Designing a minibinder against POP5

The target is ribonuclease P/MRP protein subunit POP5 from Caridea.

Target sequence: MVRFKKRYIVLEVELPPKCKKEDRLLYFSLKNKIRQLHGEYGEAAVEKGLRVKYVNEQTNIAIISVARYAFKLVASTLPFVTKISLKTLYVGASFKHSLLFIKKHHEKTLRALRVSESSVDTQKT

Starting binder: MDEDLFEEILEIAQEFAKSGKKPNEEGLEEFVKAFEKVAKKYGIDDEEEFREVVKIAWTIFEFIAALQKLKKKNG

Computed backbone of the complex, before any changes:
């Protein structure tokens, strides 16, 4: 009955300039570092469950999913990824809650942006 | 809720920003119509759940649009 359970990691990412196929860059940067730090065992452990669910280069936000049993392995690897800068913002058990976090995070940032420029809301007329 | 659904709503939000849609009342109406098609595809019949999905996607779109506006102003 119980299915394979996942963890979702919301990341702040700094992609290299003029990056194409950002999801592939993130995926392989992480997978390669996992192999470097944890060997073939680590790479096999993430093969089924590690996926890049979302990357937006304009907002610098990404979401990855991992199997629950591989979460600690992946989380321990994140600080050592060097091709792209990664910062963990949120960890959750559901994709929905990760998106709710992103929504709140963006609302906070939008309020901060209002300090220097008229809001998108003031342009509605 | 299906993970594929959430991936699709994020794609719609990004496409709206790329198309130059404005985060205003008219843009919201178009946004909701796009999500009605997605909701039918994935069998979402819970109105509260549908509104929650739309609000998430709309906020992401608003943020992208705000960043685009700042980029034009600084560029």
């Amino acid at each position: 009955m119980v299915r394979f359970k996942k963890r979702y990691i919301v990341l702040e990412v700094e992609l290299p300039p003029k990056c194409k196929k950002e999801d592939r860059l993130l995926y392989f940067s992480l997978k390669n570092k996992i192999r470097q730090l944890h060997g073939e065992y680590g790479e096999a452990a993430v093969e089924k469950g590690l996926r890049v669910k979302y990357v937006n280069e304009q907002t610098n936000i990404a979401i990855i999913s991992v199997a629950r049993y591989a979460f600690k392995l992946v989380a321990s690897t994140l600080p050592f990824v060097t091709k792209i800068s990664l910062k963990t913002l949120y960890v959750g058990a559901s994709f929905k809650h990760s998106l709710l976090f992103i929504k709140k995070h963006h609302e906070k940032t939008l309020r901060a942006l209002r300090v220097s420029e008229s809001s998108v809301d003031t342009q509605k007329t | 809720m299906d993970e594929d659904l959430f991936e699709e709503i994020l794609e719609i939000a990004q496409e709206f920003a790329k198309s130059g849609k404005k985060p205003n009342e008219e843009g919201l109406e178009e946004f909701v119509k796009a999500f009605e098609k997605v909701a039918k595809k994935y069998g979402i019949d819970d109105e509260e759940e549908f509104r929650e999905v739309v609000k998430i996607a709309w906020t992401i779109f608003e943020f992208i649009a705000a960043l685009q506006k700042l980029k034009k102003k600084n560029g």

All structures and binding outcomes here are computed predictions, and none comes from an assay.

Round 1. Binder T59, in helix 3, rests against target K103 and E107. Is T59->D predicted to be beneficial, detrimental or neutral?

Prediction: Detrimental. No reliable pose emerges, so any reason is tentative, but aspartate may be repelled by target E107. The starting design remains the running best.

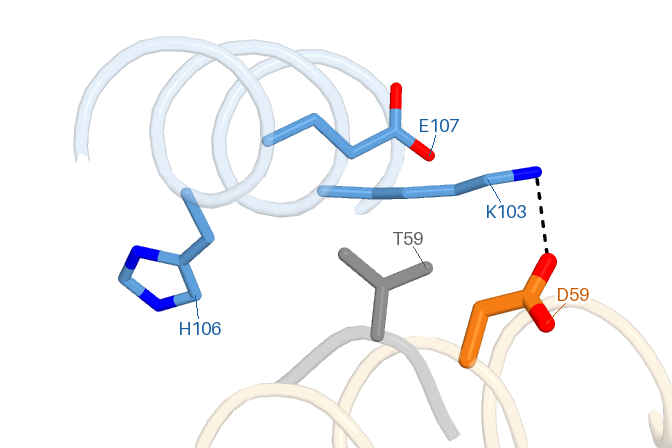
T59->D near target K103, H106 and E107, with the old side chain gray, the new one orange and target residues blue. Only one of the repeated predictions is pictured each time, with dashes for its possible hydrogen bonds; the text follows the consensus of the predictions, so the two can differ.

Round 2. Binder E3, in helix 1, forms salt bridges with target K6 and K53, hydrogen-bonds to Y8 and touches F95. Binder I56, in helix 3, lies on target L99 and L100. Are E3->W and I56->Y together harmful or helpful in the model?

Prediction: Very harmful, apparently, and the binder cannot be placed with confidence. Lost charge pairing or crowding by either large ring could be responsible. Both are dropped.

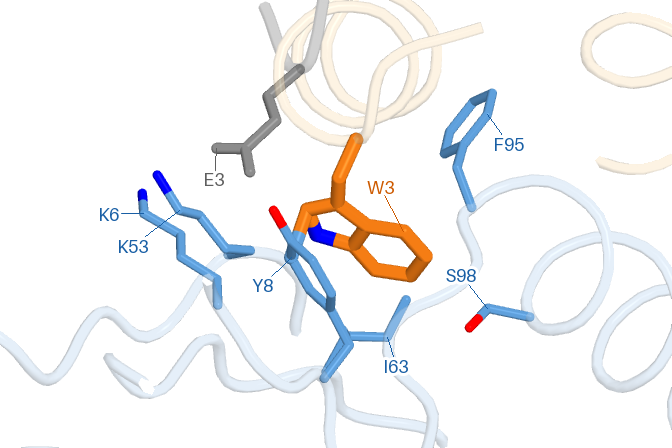
E3->W among target K6, Y8, K53 and F95.

Round 3. Binder P23 sits in a loop without lasting target contact, while I64, in helix 3, touches target N56. Would a variant with P23->G and I64->L be expected to bind weaker than the running best, or stronger?

Prediction: Much weaker, most likely, again without a dependable pose. Glycine may loosen the loop, or leucine's different branching may fit poorly. Neither is kept.

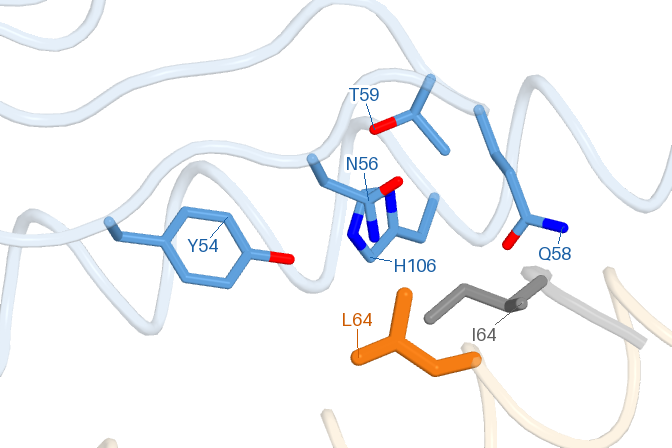
I64->L near target Y54, N56, Q58 and T59.

Round 4. Binder Q14, in helix 1, touches target Y54. Binder F63, in helix 3, contacts target T59, H106, T109 and L110. Do Q14->N and F63->H improve predicted binding?

Prediction: Yes, binding goes up, and this becomes the running best. The binder shifts position. N14 hydrogen-bonds to target Y54, N56 and the backbone of V55, while H63 lies against target K103, H106, E107 and L110. Binder A66 also gains target L110, though binder F6 loses target K96 and L99. The shorter amide seems well placed along the target strand, and histidine may suit its partly charged surroundings, but neither substitution can be credited alone.

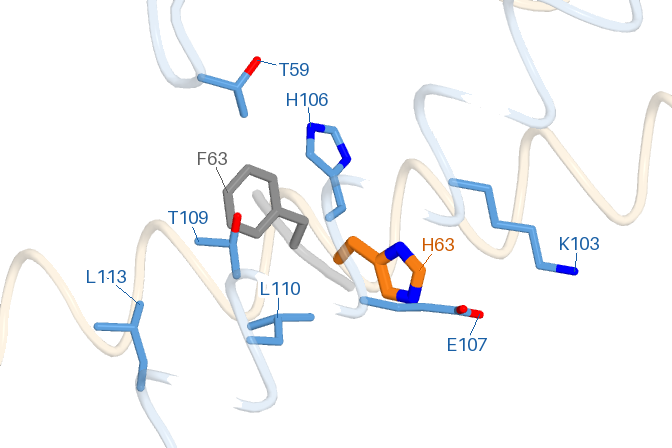
F63->H beside target K103, H106, E107 and L110.

Round 5. Binder L10, in helix 1, sits against target Y54 and L99. How would modelled binding shift with L10->M?

Prediction: It would probably strengthen, and M10 joins the running best. Methionine keeps both partners and reaches target F95, although binder Q68 loses a hydrogen bond to target Q58. A longer, flexible side chain plausibly fills this hydrophobic patch better.

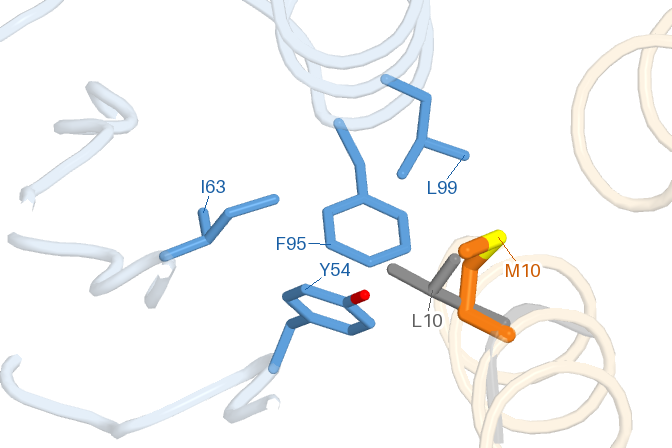
L10->M among target Y54, F95 and L99.

Round 6. Binder I64 now leans on target T59. Which label fits the predicted effect of I64->T: beneficial, detrimental or neutral?

Prediction: Detrimental, so I64 stays. Threonine touches target Q58 and T59 and hydrogen-bonds to N56, but binder N14 loses its hydrogen bonds to target Y54 and N56. The new hydroxyl may compete with N14, gaining a bond at a greater cost elsewhere.

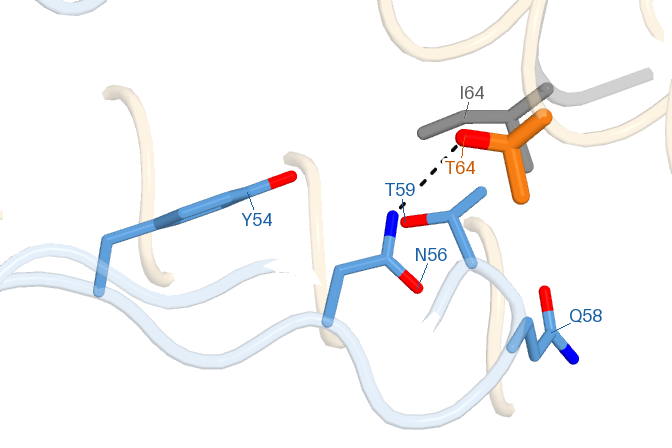
I64->T near target Y54, N56, Q58 and T59.

Round 7. Binder M10 contacts target Y54, F95 and L99, and binder E49, in helix 3, only grazes target K96. Is combining M10->L with E49->S harmful or helpful to predicted binding?

Prediction: Very harmful, apparently, and both are discarded. The pose moves, L10 misses target F95, S49 has no stable partner, and binder N14 loses its hold on target Y54 and V55. Undoing round 5 probably explains part of the decline, and removing a negative charge near target K96 may add to it.

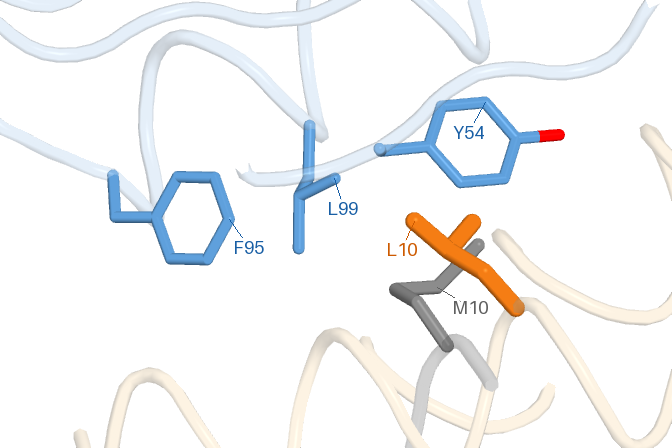
M10->L beside target Y54, F95 and L99.

Round 8. Binder I60, in helix 3, nestles against target L99, I102 and K103. Should the I60->E variant bind weaker than the running best in the model, or stronger?

Prediction: Much weaker, most likely, so I60 is retained. Glutamate hydrogen-bonds to target Y54 and H106 but gives up isoleucine's packing. Binder M10 also loses target F95, and N14 loses target Y54. The new bonds probably cannot repay the cost of putting a charge in a greasy site.

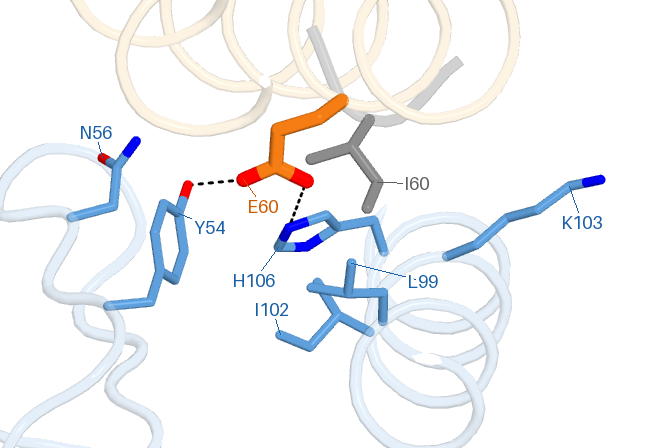
I60->E among target Y54, L99, I102, K103 and H106.

Round 9. Binder F6, in helix 1, touches target F95. Does F6->M make the binder a better predicted partner?

Prediction: Yes, binding rises, and M6 enters the running best. It contacts target F95 and K96. Binder E3 and E7 now reach target F95 too, and binder K71 hydrogen-bonds to the backbone of target Q58. Replacing a rigid ring with a pliable chain may let helix 1 settle more closely.

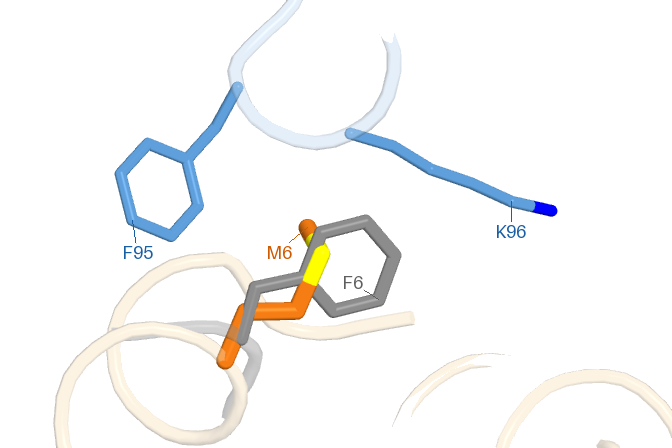
F6->M against target F95 and K96.

Round 10. Binder E62, in helix 3, has no persistent target contact. How would computed binding respond to E62->K?

Prediction: It would probably not shift. Lysine finds no partner either, which likely explains why reversing the charge matters so little. The running best keeps E62.

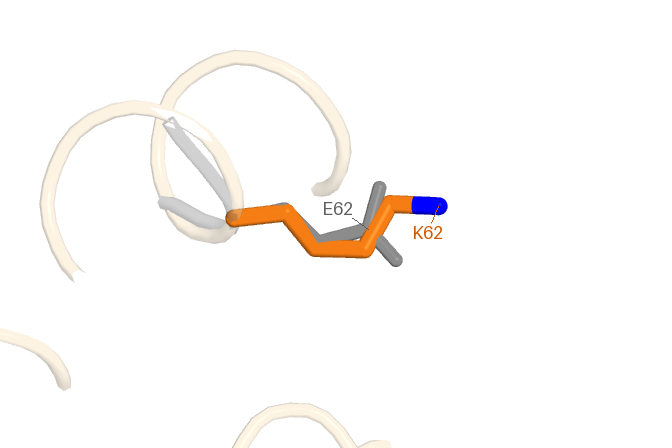
E62->K, with no target residue near enough to draw.

Round 11. Binder E3 pairs with target K6 and K53 and contacts Y8 and F95. Binder K73, in helix 3, just brushes target E117. Are E3->D and K73->L together predicted to be beneficial, detrimental or neutral?

Prediction: Neutral, and neither is adopted. D3 keeps the bonds to target Y8 and K53 but loses K6 and F95, while L73 makes no lasting contact. A new salt bridge from binder D4 to target R51 may offset the shorter acid's reduced reach.

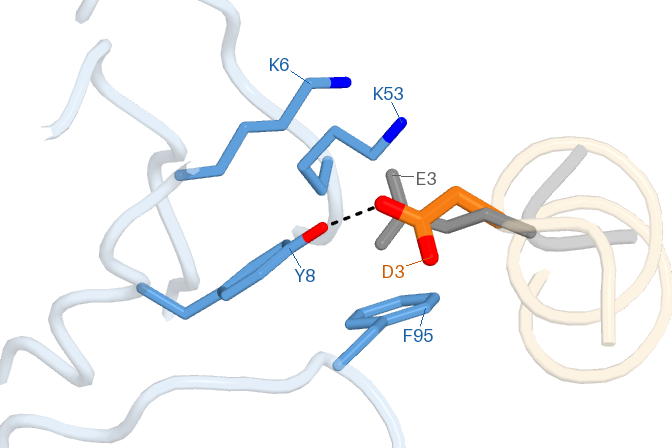
E3->D near target K6, Y8, K53 and F95.

Round 12. Binder Q68, in helix 3, lies against target Q58. Is Q68->I harmful or helpful in the model?

Prediction: Neither, apparently, so Q68 remains. Isoleucine touches the same residue, though binder I64 loses its contact with it. The glutamine amide seems dispensable here.

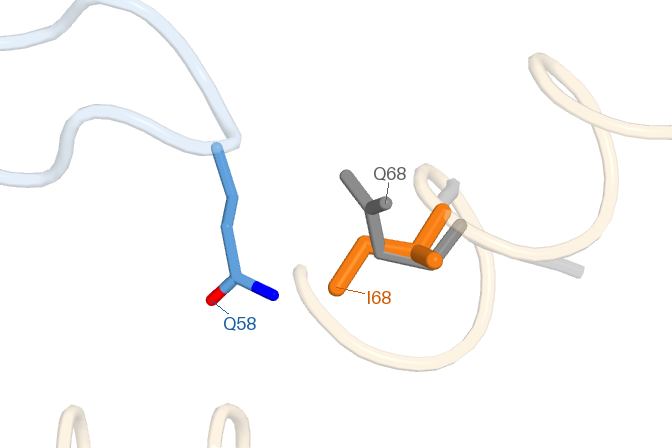
Q68->I beside target Q58.

Round 13. Binder T59 now rests on target K103. Would the T59->V variant be expected to bind weaker than the running best, or stronger?

Prediction: Much weaker, most likely, and threonine stays. Valine still touches target K103, while binder K71 loses its hydrogen bond to the target Q58 backbone. These contacts do not explain so large a drop. Since aspartate also fares poorly, the site may prefer a small side chain that is polar but uncharged.

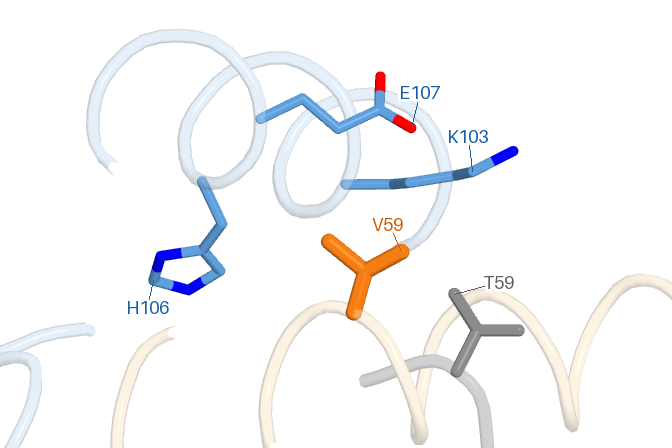
T59->V near target K103, H106 and E107.

Round 14. Binder E7, in helix 1, forms salt bridges with target R51 and K53 and lies against K53 and F95. Does E7->I improve predicted binding?

Prediction: No, binding stays about the same, and E7 is kept. Isoleucine gives up both salt bridges but still contacts target K53 and F95. Packing may matter more than charge here, or added hydrophobic contact may balance the loss.

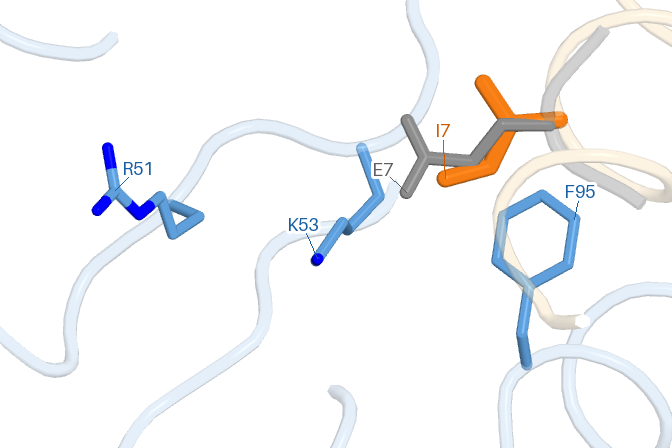
E7->I beside target R51, K53 and F95.

Round 15. Binder M6 touches target F95 and K96, and binder H63 touches target K103, H106, E107 and L110. How would modelled binding change with M6->Y and H63->Y?

Prediction: It would likely weaken, so both are set aside. Y63 keeps the same partners, but Y6 loses target K96, and binder E3 and E7 lose target F95. This resembles the arrangement with F6 before round 9, hinting that a ring at position 6 is awkward, although Y63 could contribute too.

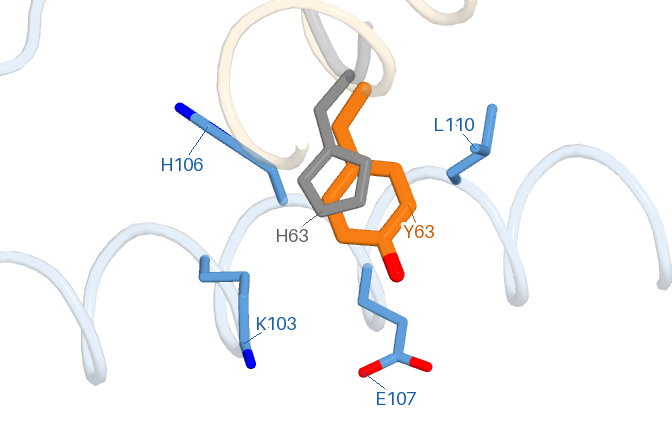
H63->Y against target K103, H106, E107 and L110.

Round 16. Binder E7 bridges to target R51 and K53 and touches F95, while binder E49 now forms a salt bridge with target K96. Is the predicted effect of E7->D with E49->K beneficial, detrimental or neutral?

Prediction: Strongly detrimental, and neither is carried forward. D7 retains only the salt bridge to target K53, K49 has no steady partner, and binder E3 loses its bond to target Y8. Lysine may be repelled by target K96, and aspartate may lack the packing that glutamate and isoleucine provide. Their shares cannot be separated.

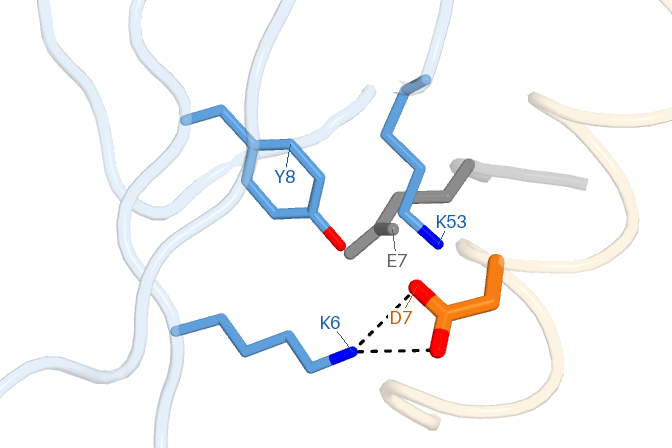
E7->D near target K6, Y8 and K53, with the old binder laid onto the new pose.

The best design overall comes from round 9 and carries F6->M, L10->M, Q14->N and F63->H. It is predicted to bind far better than the start, with a confidently modelled interface.

Final binder: MDEDLMEEIMEIANEFAKSGKKPNEEGLEEFVKAFEKVAKKYGIDDEEEFREVVKIAWTIFEHIAALQKLKKKNG

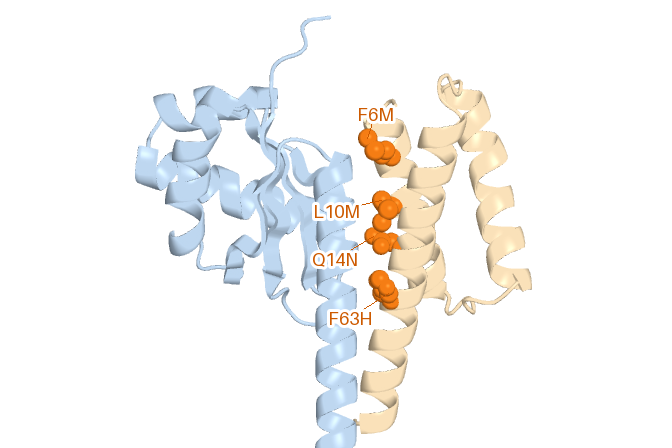
The whole final complex, with the target pale blue, the binder pale orange and side chains that differ from the start as orange spheres.

The predictions favor a binder whose helices 1 and 3 cover the target's hydrophobic patch around Y54, F95, L99 and I102. Flexible methionines suit binder positions 6 and 10, with isoleucines at 56 and 60 beside them. Binder N14 hydrogen-bonds to the target strand from Y54 to N56, and H63 lies along the target helix from K103 to L110, though these two arrive together and share the credit. Binder position 59 favors threonine, and 64 favors isoleucine.

Around this core, binder acids at 3 and 7 face target K6, R51 and K53, and those at 49 and 52 face target K96. Isoleucine serves about as well at 7, and positions 62 and 68 tolerate the changes tried. The predictions argue against glutamate at 60, aspartate or valine at 59, and threonine at 64. Less certainly, because the evidence comes from paired substitutions, they discourage large rings at 3 and 56, tyrosine at 6 or 63, and loss of the acid at 49.